A binder for this site on a NUDIX domain protein from Bacillota had to match a chemically mixed surface. Across its strands and loops, the target presented aromatic and aliphatic side chains interspersed with charges and exposed backbone groups, so covering the former risked leaving the latter without polar partners.

Target sequence: MKFNRTLTATVYIVNKDKVLLHNHKKYNTIFPVGGHIEADELPHEAALREAYEESGLKVNLYNDEKQLDLGRVQQLPRPINLLLENIGHEQENIDFIYFATTDTLNLRPGRGESSEFYWLTKEEIISNEDIKPHIREMALRALEYLS

Starting sequence of the 76-residue helical minibinder: VRFADLDEEEVLYNLYLLVRSNGGDEAIMAFVEQALAALEEGRIDSADVDELYAAFSEARERGEDPDEAVDEYLAQ

A model of the two together, with the target as the first chain:
């Protein structure tokens, strides 16, 4: 039996006291922006690409790690967290979680993007029962870190 | 996770995870489109989605046409 693991990058984008989530109408599911990491792509590159493609935002990734000169190796912006999600039928996903900021609330969703976007306050996130627990926890932490 | 143990909201959630996690995989996109259509039409339930995905996955592993495997299951 073979376990198949995919890699995704997810971005909780903060502007002031709000974090960006969206509801993909076809699936009626509330998520932050993000998607799969392509074969020739670094995780933080996927985070920036997905944020721009889905929301039209150019964002600044939060990175509190000390920047080191490691000689022949390159230090990458580290994700805030790594989450493993079981999708079923021996499919698992490793999700690289990034927090980021943006200077504007004005979205330009990508062509073919079929989502409703919400800039949510802490109180709105806490009171929305439709938000899955792990998304609520990460969204609240993003606000704690960046708002 | 067994789709048979999930309500409709959770089935949709897991189908979205498949799409989100396998971006650019046209075969997965086609599978999800067929599963959603069959669910909306009442032709299948959550347990059928488990079996449908298994049929899709096994066909791909053997180098067979996964769309045909899905069509054959849905024709039952």
């Amino acid at each position: 039996m073979k376990f198949n693991r995919t890699l995704t990058a997810t971005v909780y984008i903060v502007n002031k006291d709000k974090v960006l989530l969206h509801n993909h109408k076809k699936y009626n599911t509330i998520f932050p922006v993000g998607g799969h990491i392509e074969a020739d792509e670094l995780p933080h590159e996927a985070a920036l690409r997905e944020a721009y493609e889905e929301s039209g935002l150019k964002v600044n990734l939060y990175n509190d790690e000390k920047q080191l000169d490691l000689g022949r190796v390159q230090q990458l912006p580290r994700p805030i967290n790594l989450l493993l999600e079981n999708i079923g039928h021996e499919q698992e996903n490793i999700d690289f979680i990034y927090f980021a900021t943006t200077d504007t609330l004005n979205l330009r969703p990508g062509r073919g993007e079929s989502s409703e976007f919400y800039w949510l306050t802490k109180e709105e996130i806490i009171s929305n029962e439709d938000i899955k627990p792990h998304i609520r926890e990460m969204a609240l932490r993003a606000l704690e870190y960046l708002s | 996770v067994r789709f048979a143990d999930l309500d409709e909201e959770e089935v949709l959630y897991n189908l979205y995870l498949l799409v989100r996690s396998n971006g650019g995989d046209e075969a997965i996109m086609a599978f999800v489109e067929q599963a959603l259509a069959a669910l909306e039409e009442g032709r299948i339930d959550s347990a059928d989605v488990d079996e449908l995905y298994a049929a899709f996955s096994e066909a791909r592993e053997r180098g067979e046409d996964p769309d045909e495997a899905v069509d054959e299951y849905l024709a039952q």

All structures and binding outcomes described here were computed rather than measured. Each round introduced mutations into the best design so far and was judged against it; they were discarded unless stated otherwise.

In round 1, V1M with Y53W was favored by the calculation, and both were kept. M1 gave up valine's backbone hydrogen bond to target N86 but lay along N86, I87 and G88. W53 preserved tyrosine's contact with target H89 and added Q91, while binder F3 also met H89. Either larger side chain may have helped by covering more surface.

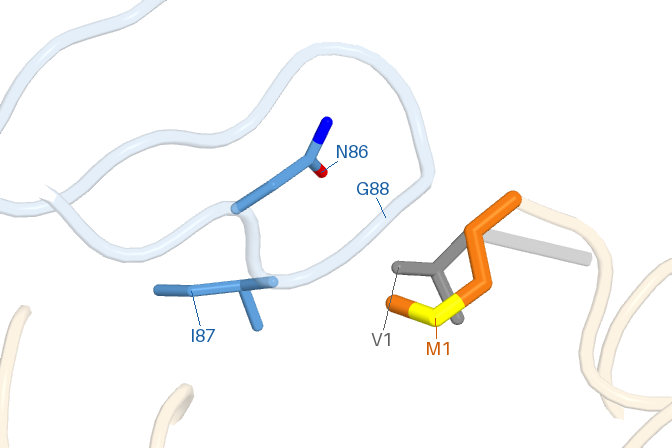
V1M beside target N86, I87 and G88, with the old side chain gray, the new one orange and target residues blue. In every panel, a dashed line is a polar contact in that particular model; only those that persist from model to model count as bonds in the text.

Round 2, R20S with W53T, was expected to reduce affinity greatly. R20 had hydrogen-bonded to target T10 and rested against F31 and G34; serine retained only the backbone pairing with target H36. T53 lost target Q91. Both shorter side chains probably left useful surface uncovered.

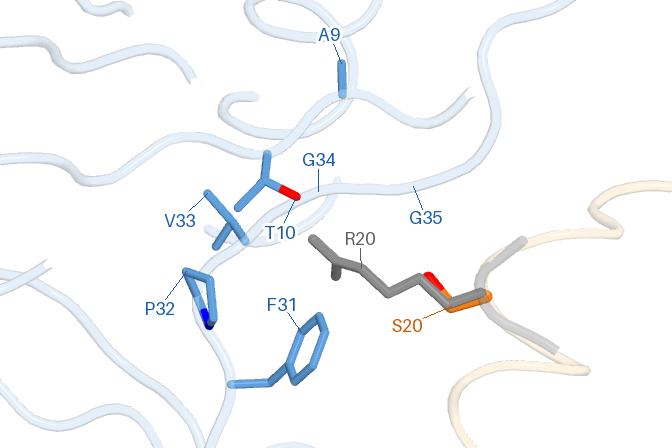
R20S with target T10, F31 and G34.

L17Q and W53F, in round 3, were computed to be unfavorable. Q17 stayed against target F31 and I87 and formed hydrogen bonds to E85 and N93, which may not have repaid the cost of burying an amide. F53 kept tryptophan's partners with a smaller ring.

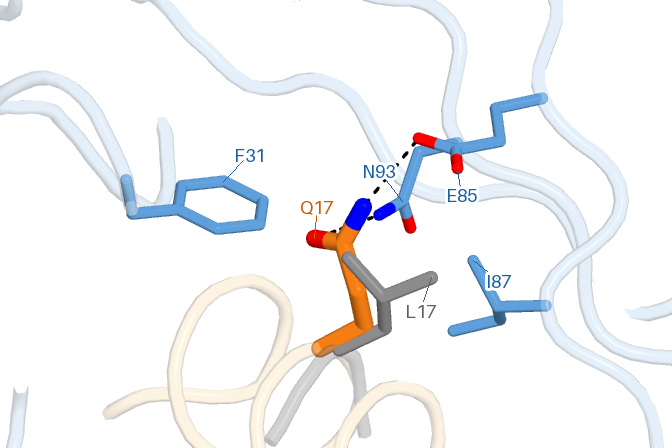
L17Q among target F31, E85, I87 and N93.

The calculation disfavored F3D with E10Y in round 4. Aspartate abandoned the contact between binder F3 and target H89, whereas Y10 settled against target K132, which glutamate had only grazed. The lost aromatic contact may have outweighed the new one.

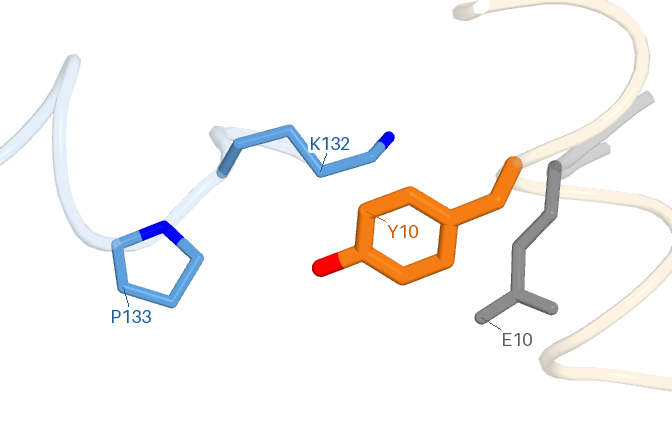
E10Y near target K132 and P133.

Round 5 combined S21N and E33F and was computed to be strongly unfavorable. N21 shifted from target T6 to T8 and hydrogen-bonded to N93, but lost the backbone bond to H36. F33 forfeited the salt bridge to target K26 and found no stable partner. Crowding at position 21 or the missing charge pair could have been responsible.

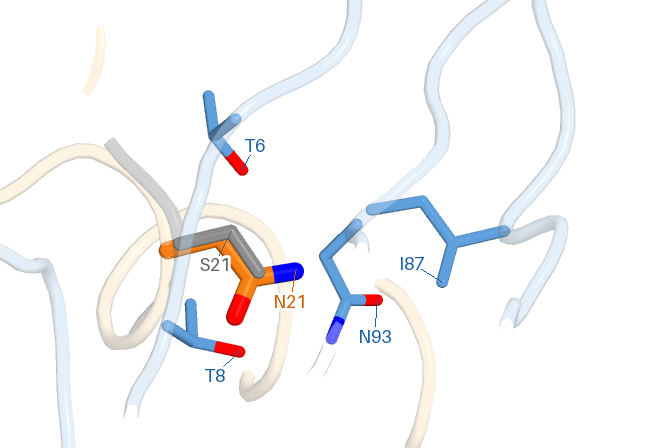
S21N with target T6, T8, I87 and N93.

In round 6, L12G with W53T was expected to reduce affinity. Glycine largely removed leucine's contact with target Y27 and may have destabilized the first helix. T53 touched the target's H89 and F3 but no longer Q91, and the binder's own F3 lost target H89.

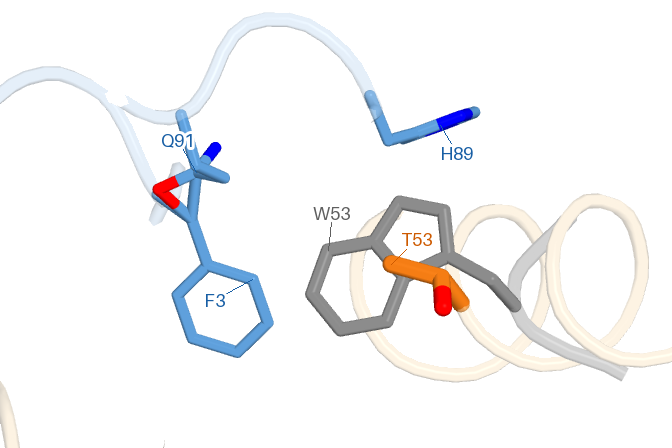
W53T beside target F3, H89 and Q91.

L12K and S21G were computed to be favorable in round 7 and were carried forward. K12 made less contact with target Y27 than leucine had. G21 exchanged serine's contacts for a backbone hydrogen bond to target T6; binder N14 also bonded to the backbone of target I87, and the backbone of binder L17 to target N93. Removing the serine side chain perhaps let the helix sit closer to the strands.

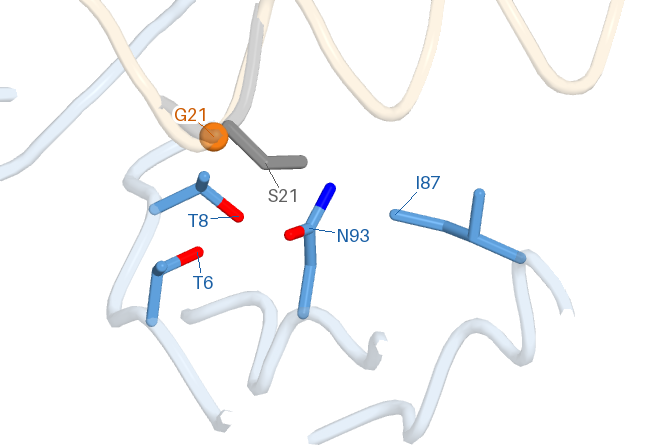
S21G with target T6, T8, I87 and N93.

Round 8, K12F with W53Y, was disfavored by the calculation. F12 restored contact with target Y27, but Y53 reached only target H89 and relinquished Q91, while binder M1 lost target N86. The added ring at position 12 apparently did not compensate.

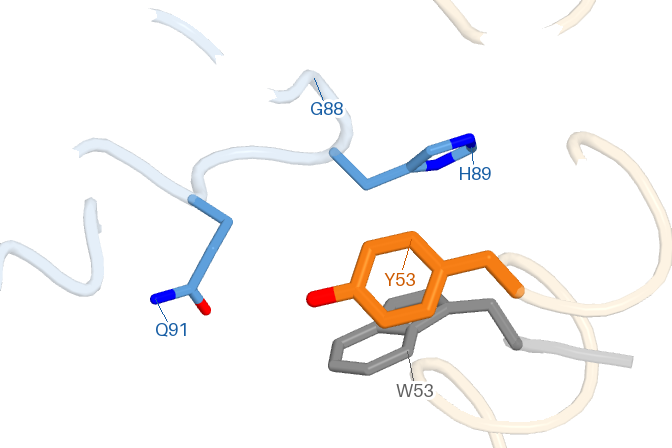
W53Y beside target G88, H89 and Q91.

For L17Q with R20A, in round 9, a large reduction in affinity was expected. Alanine removed arginine's hydrogen bond to target T10, its contacts with F31 and G34, and its salt bridge to D95. Q17 again bonded to target E85 and N93, evidently without making up the difference.

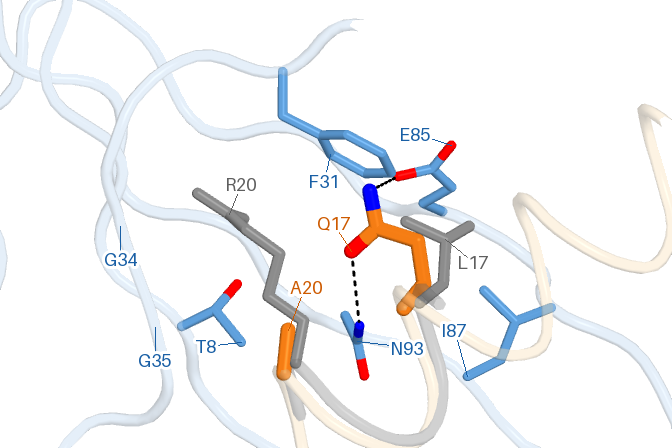
R20A and L17Q with target F31, G34, E85, I87 and N93.

Round 10 paired L17M with V19K and was computed to be unfavorable. Methionine retained leucine's partners, and K19 engaged target Y27 more than valine had. However, binder N14 and R20 lost their respective polar links to target I87 and D95, suggesting a less exact fit.

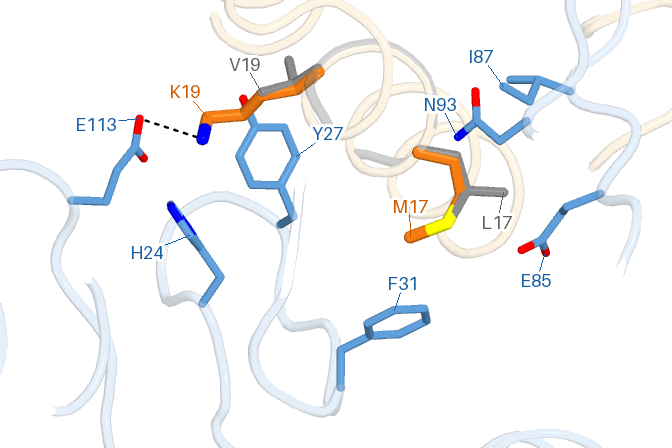
L17M and V19K with target Y27, F31, E85 and I87.

R2N and N14M were expected to reduce affinity in round 11. Position 2 had little contact in either form. M14 still touched target I87 but could not reproduce asparagine's hydrogen bond to its backbone, a plausible source of the penalty.

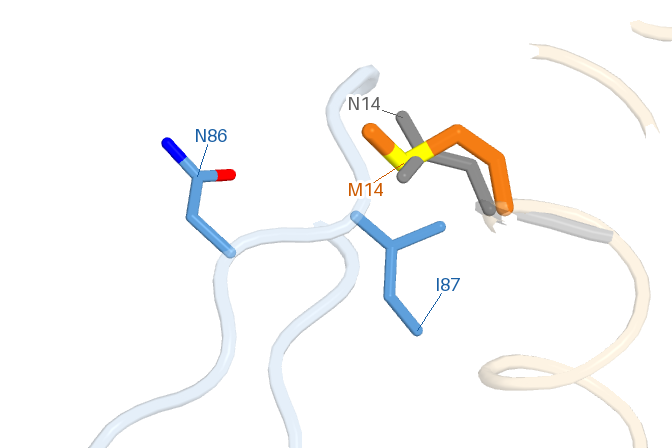
N14M beside target N86 and I87.

In round 12, E10W with D50A was disfavored by the calculation. Tryptophan reached target K132 and P133 from a previously unengaged position, while alanine lost aspartate's hydrogen bond and contact with target H89. Binder N14 also lost its bond to target I87, so the extra coverage may have been offset by polar losses.

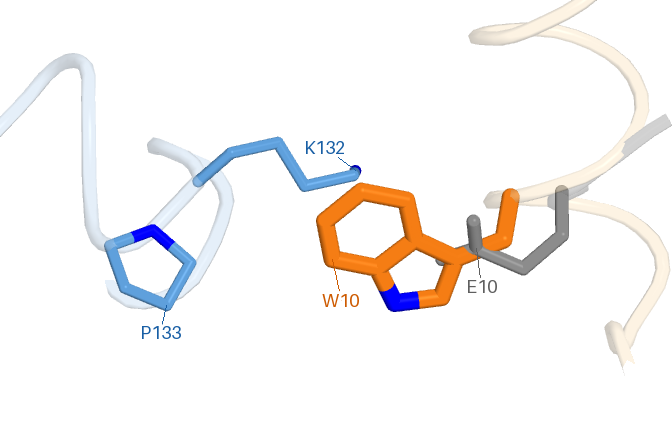
E10W near target K132 and P133.

The charge swap of round 13, E10K with K12E, was computed to be unfavorable. Position 10 remained free of the target, and E12 leaned more fully on target Y27. Binder M1 and N14 lost packing against target N86 and I87, respectively, but the mutated residues' own contacts offered no clear explanation.

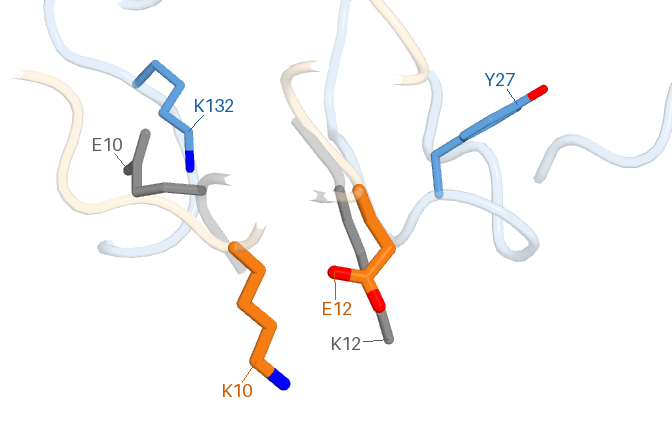
K12E and E10K with target Y27 and K132.

Round 14, E10F with L17A, was strongly disfavored by the calculation. Leucine had spanned target F31, E85 and I87; of these, alanine reached only I87. F10 gained target K132, but the truncation probably left a gap in the middle of the interface.

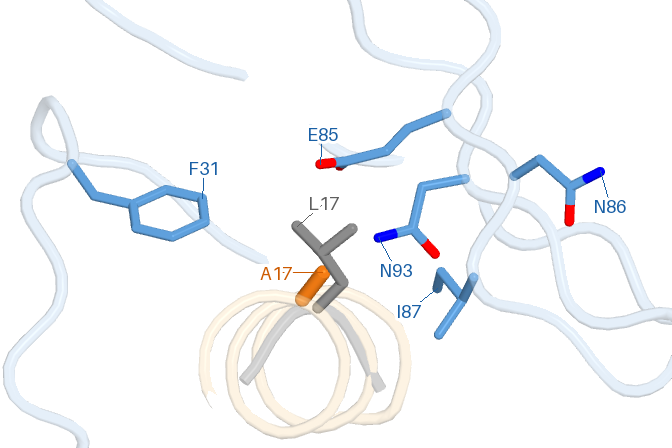
L17A among target F31, E85, I87 and N93.

L17R with L36F was expected to reduce affinity in round 15. R17 kept leucine's partners and added a salt bridge to target E85, while binder R20 lost its bridge to target D95. F36 covered target K26 and Y27, as leucine had. Placing a charge between nonpolar side chains may have cost more than the ion pair returned.

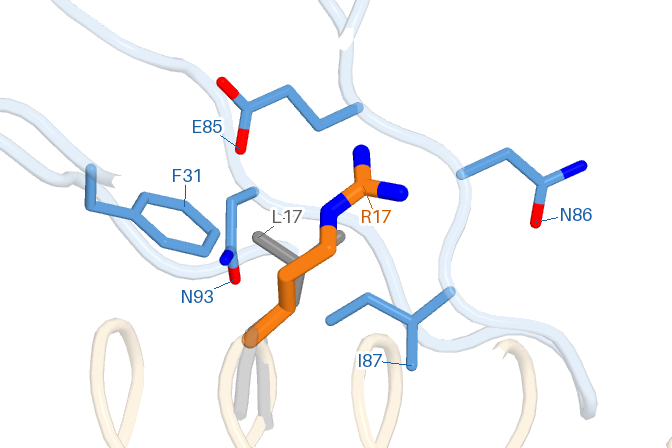
L17R among target F31, E85, I87 and N93.

In round 16, E40D and D50Y were computed to be unfavorable. D40 lost a marginal contact with target K26. Y50 merely brushed target H89, to which aspartate had hydrogen-bonded, and binder N14 lost its bond to target I87. As with D50A, these polar losses were a likely contributor.

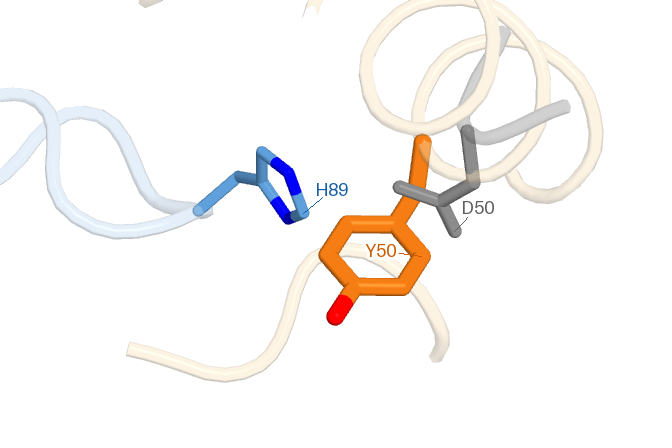
D50Y beside target H89.

Round 17, E8V with Y16F, was expected to enhance affinity, and both mutations were retained. Position 8 had no stable target contact before or after. F16 occupied tyrosine's place among target H24, Y27, T29 and F31, and binder R20 gained a hydrogen bond to the backbone of target P32. A ring without a hydroxyl may have been easier to bury, although E8V could have contributed indirectly.

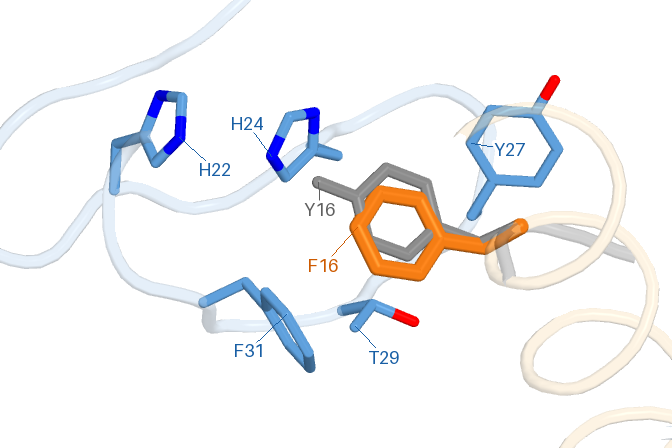
Y16F among target H24, Y27, T29 and F31.

The reversions M1V and F16Y, in round 18, were disfavored by the calculation. Valine only skimmed the target segment that methionine had covered. Y16 kept the same neighbors, but binder R20 lost its bond to target P32. This agreed with rounds 1 and 17 without separating the two positions.

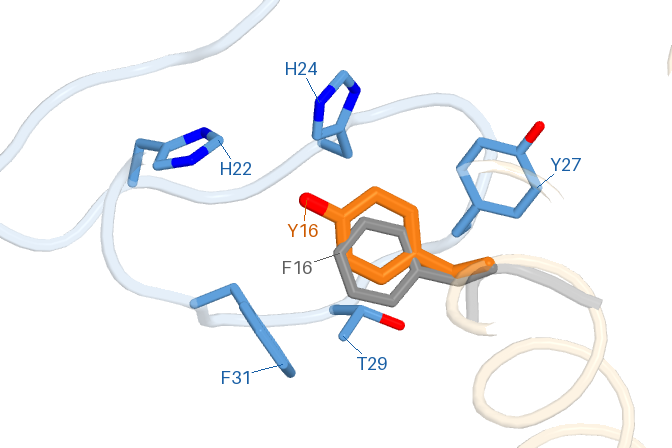
F16Y among target H24, Y27, T29 and F31.

The best design overall came from round 17 and carried V1M, E8V, L12K, Y16F, S21G and Y53W. The calculation strongly favored it over the start, and its interface was predicted with confidence.

Final sequence: MRFADLDVEEVKYNLFLLVRGNGGDEAIMAFVEQALAALEEGRIDSADVDELWAAFSEARERGEDPDEAVDEYLAQ

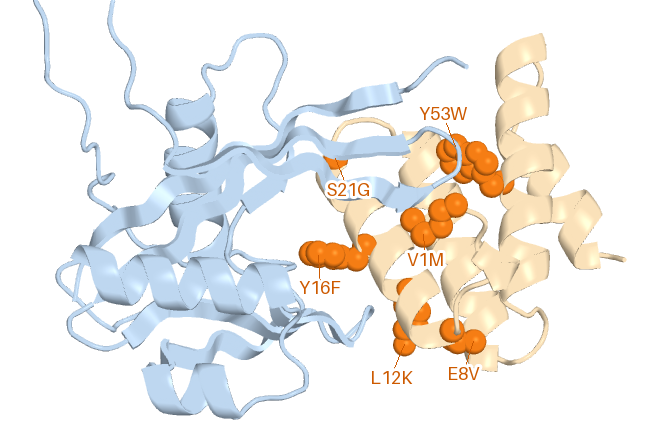
The whole final complex, with the target pale blue, the binder pale orange and side chains that differ from the start as orange spheres.

Because mutations came in pairs, preferences at single positions remained inferences. The predictions favored an interface centered on the binder's first helix: phenylalanine at 16 among target H24, Y27 and F31, leucine at 17 between target F31 and I87, and arginine at 20 reaching target T10 and the backbone of P32 and V33. Asparagine at 14 supplied a hydrogen bond to target I87, and glycine at 21 appeared to allow a close approach to target T6.

Around this center, the predictions favored methionine at 1 along target N86 to G88, binder F3, D50 and W53 gathered around target H89, and binder E33 paired with target K26. They disfavored designs that shortened R20 or W53, enlarged position 21, removed the hydrogen-bonding groups of N14 or D50, or replaced L17 with a smaller, more flexible, polar or charged residue. Aromatic residues at binder position 10 added contact with target K132, but never appeared in a favored design.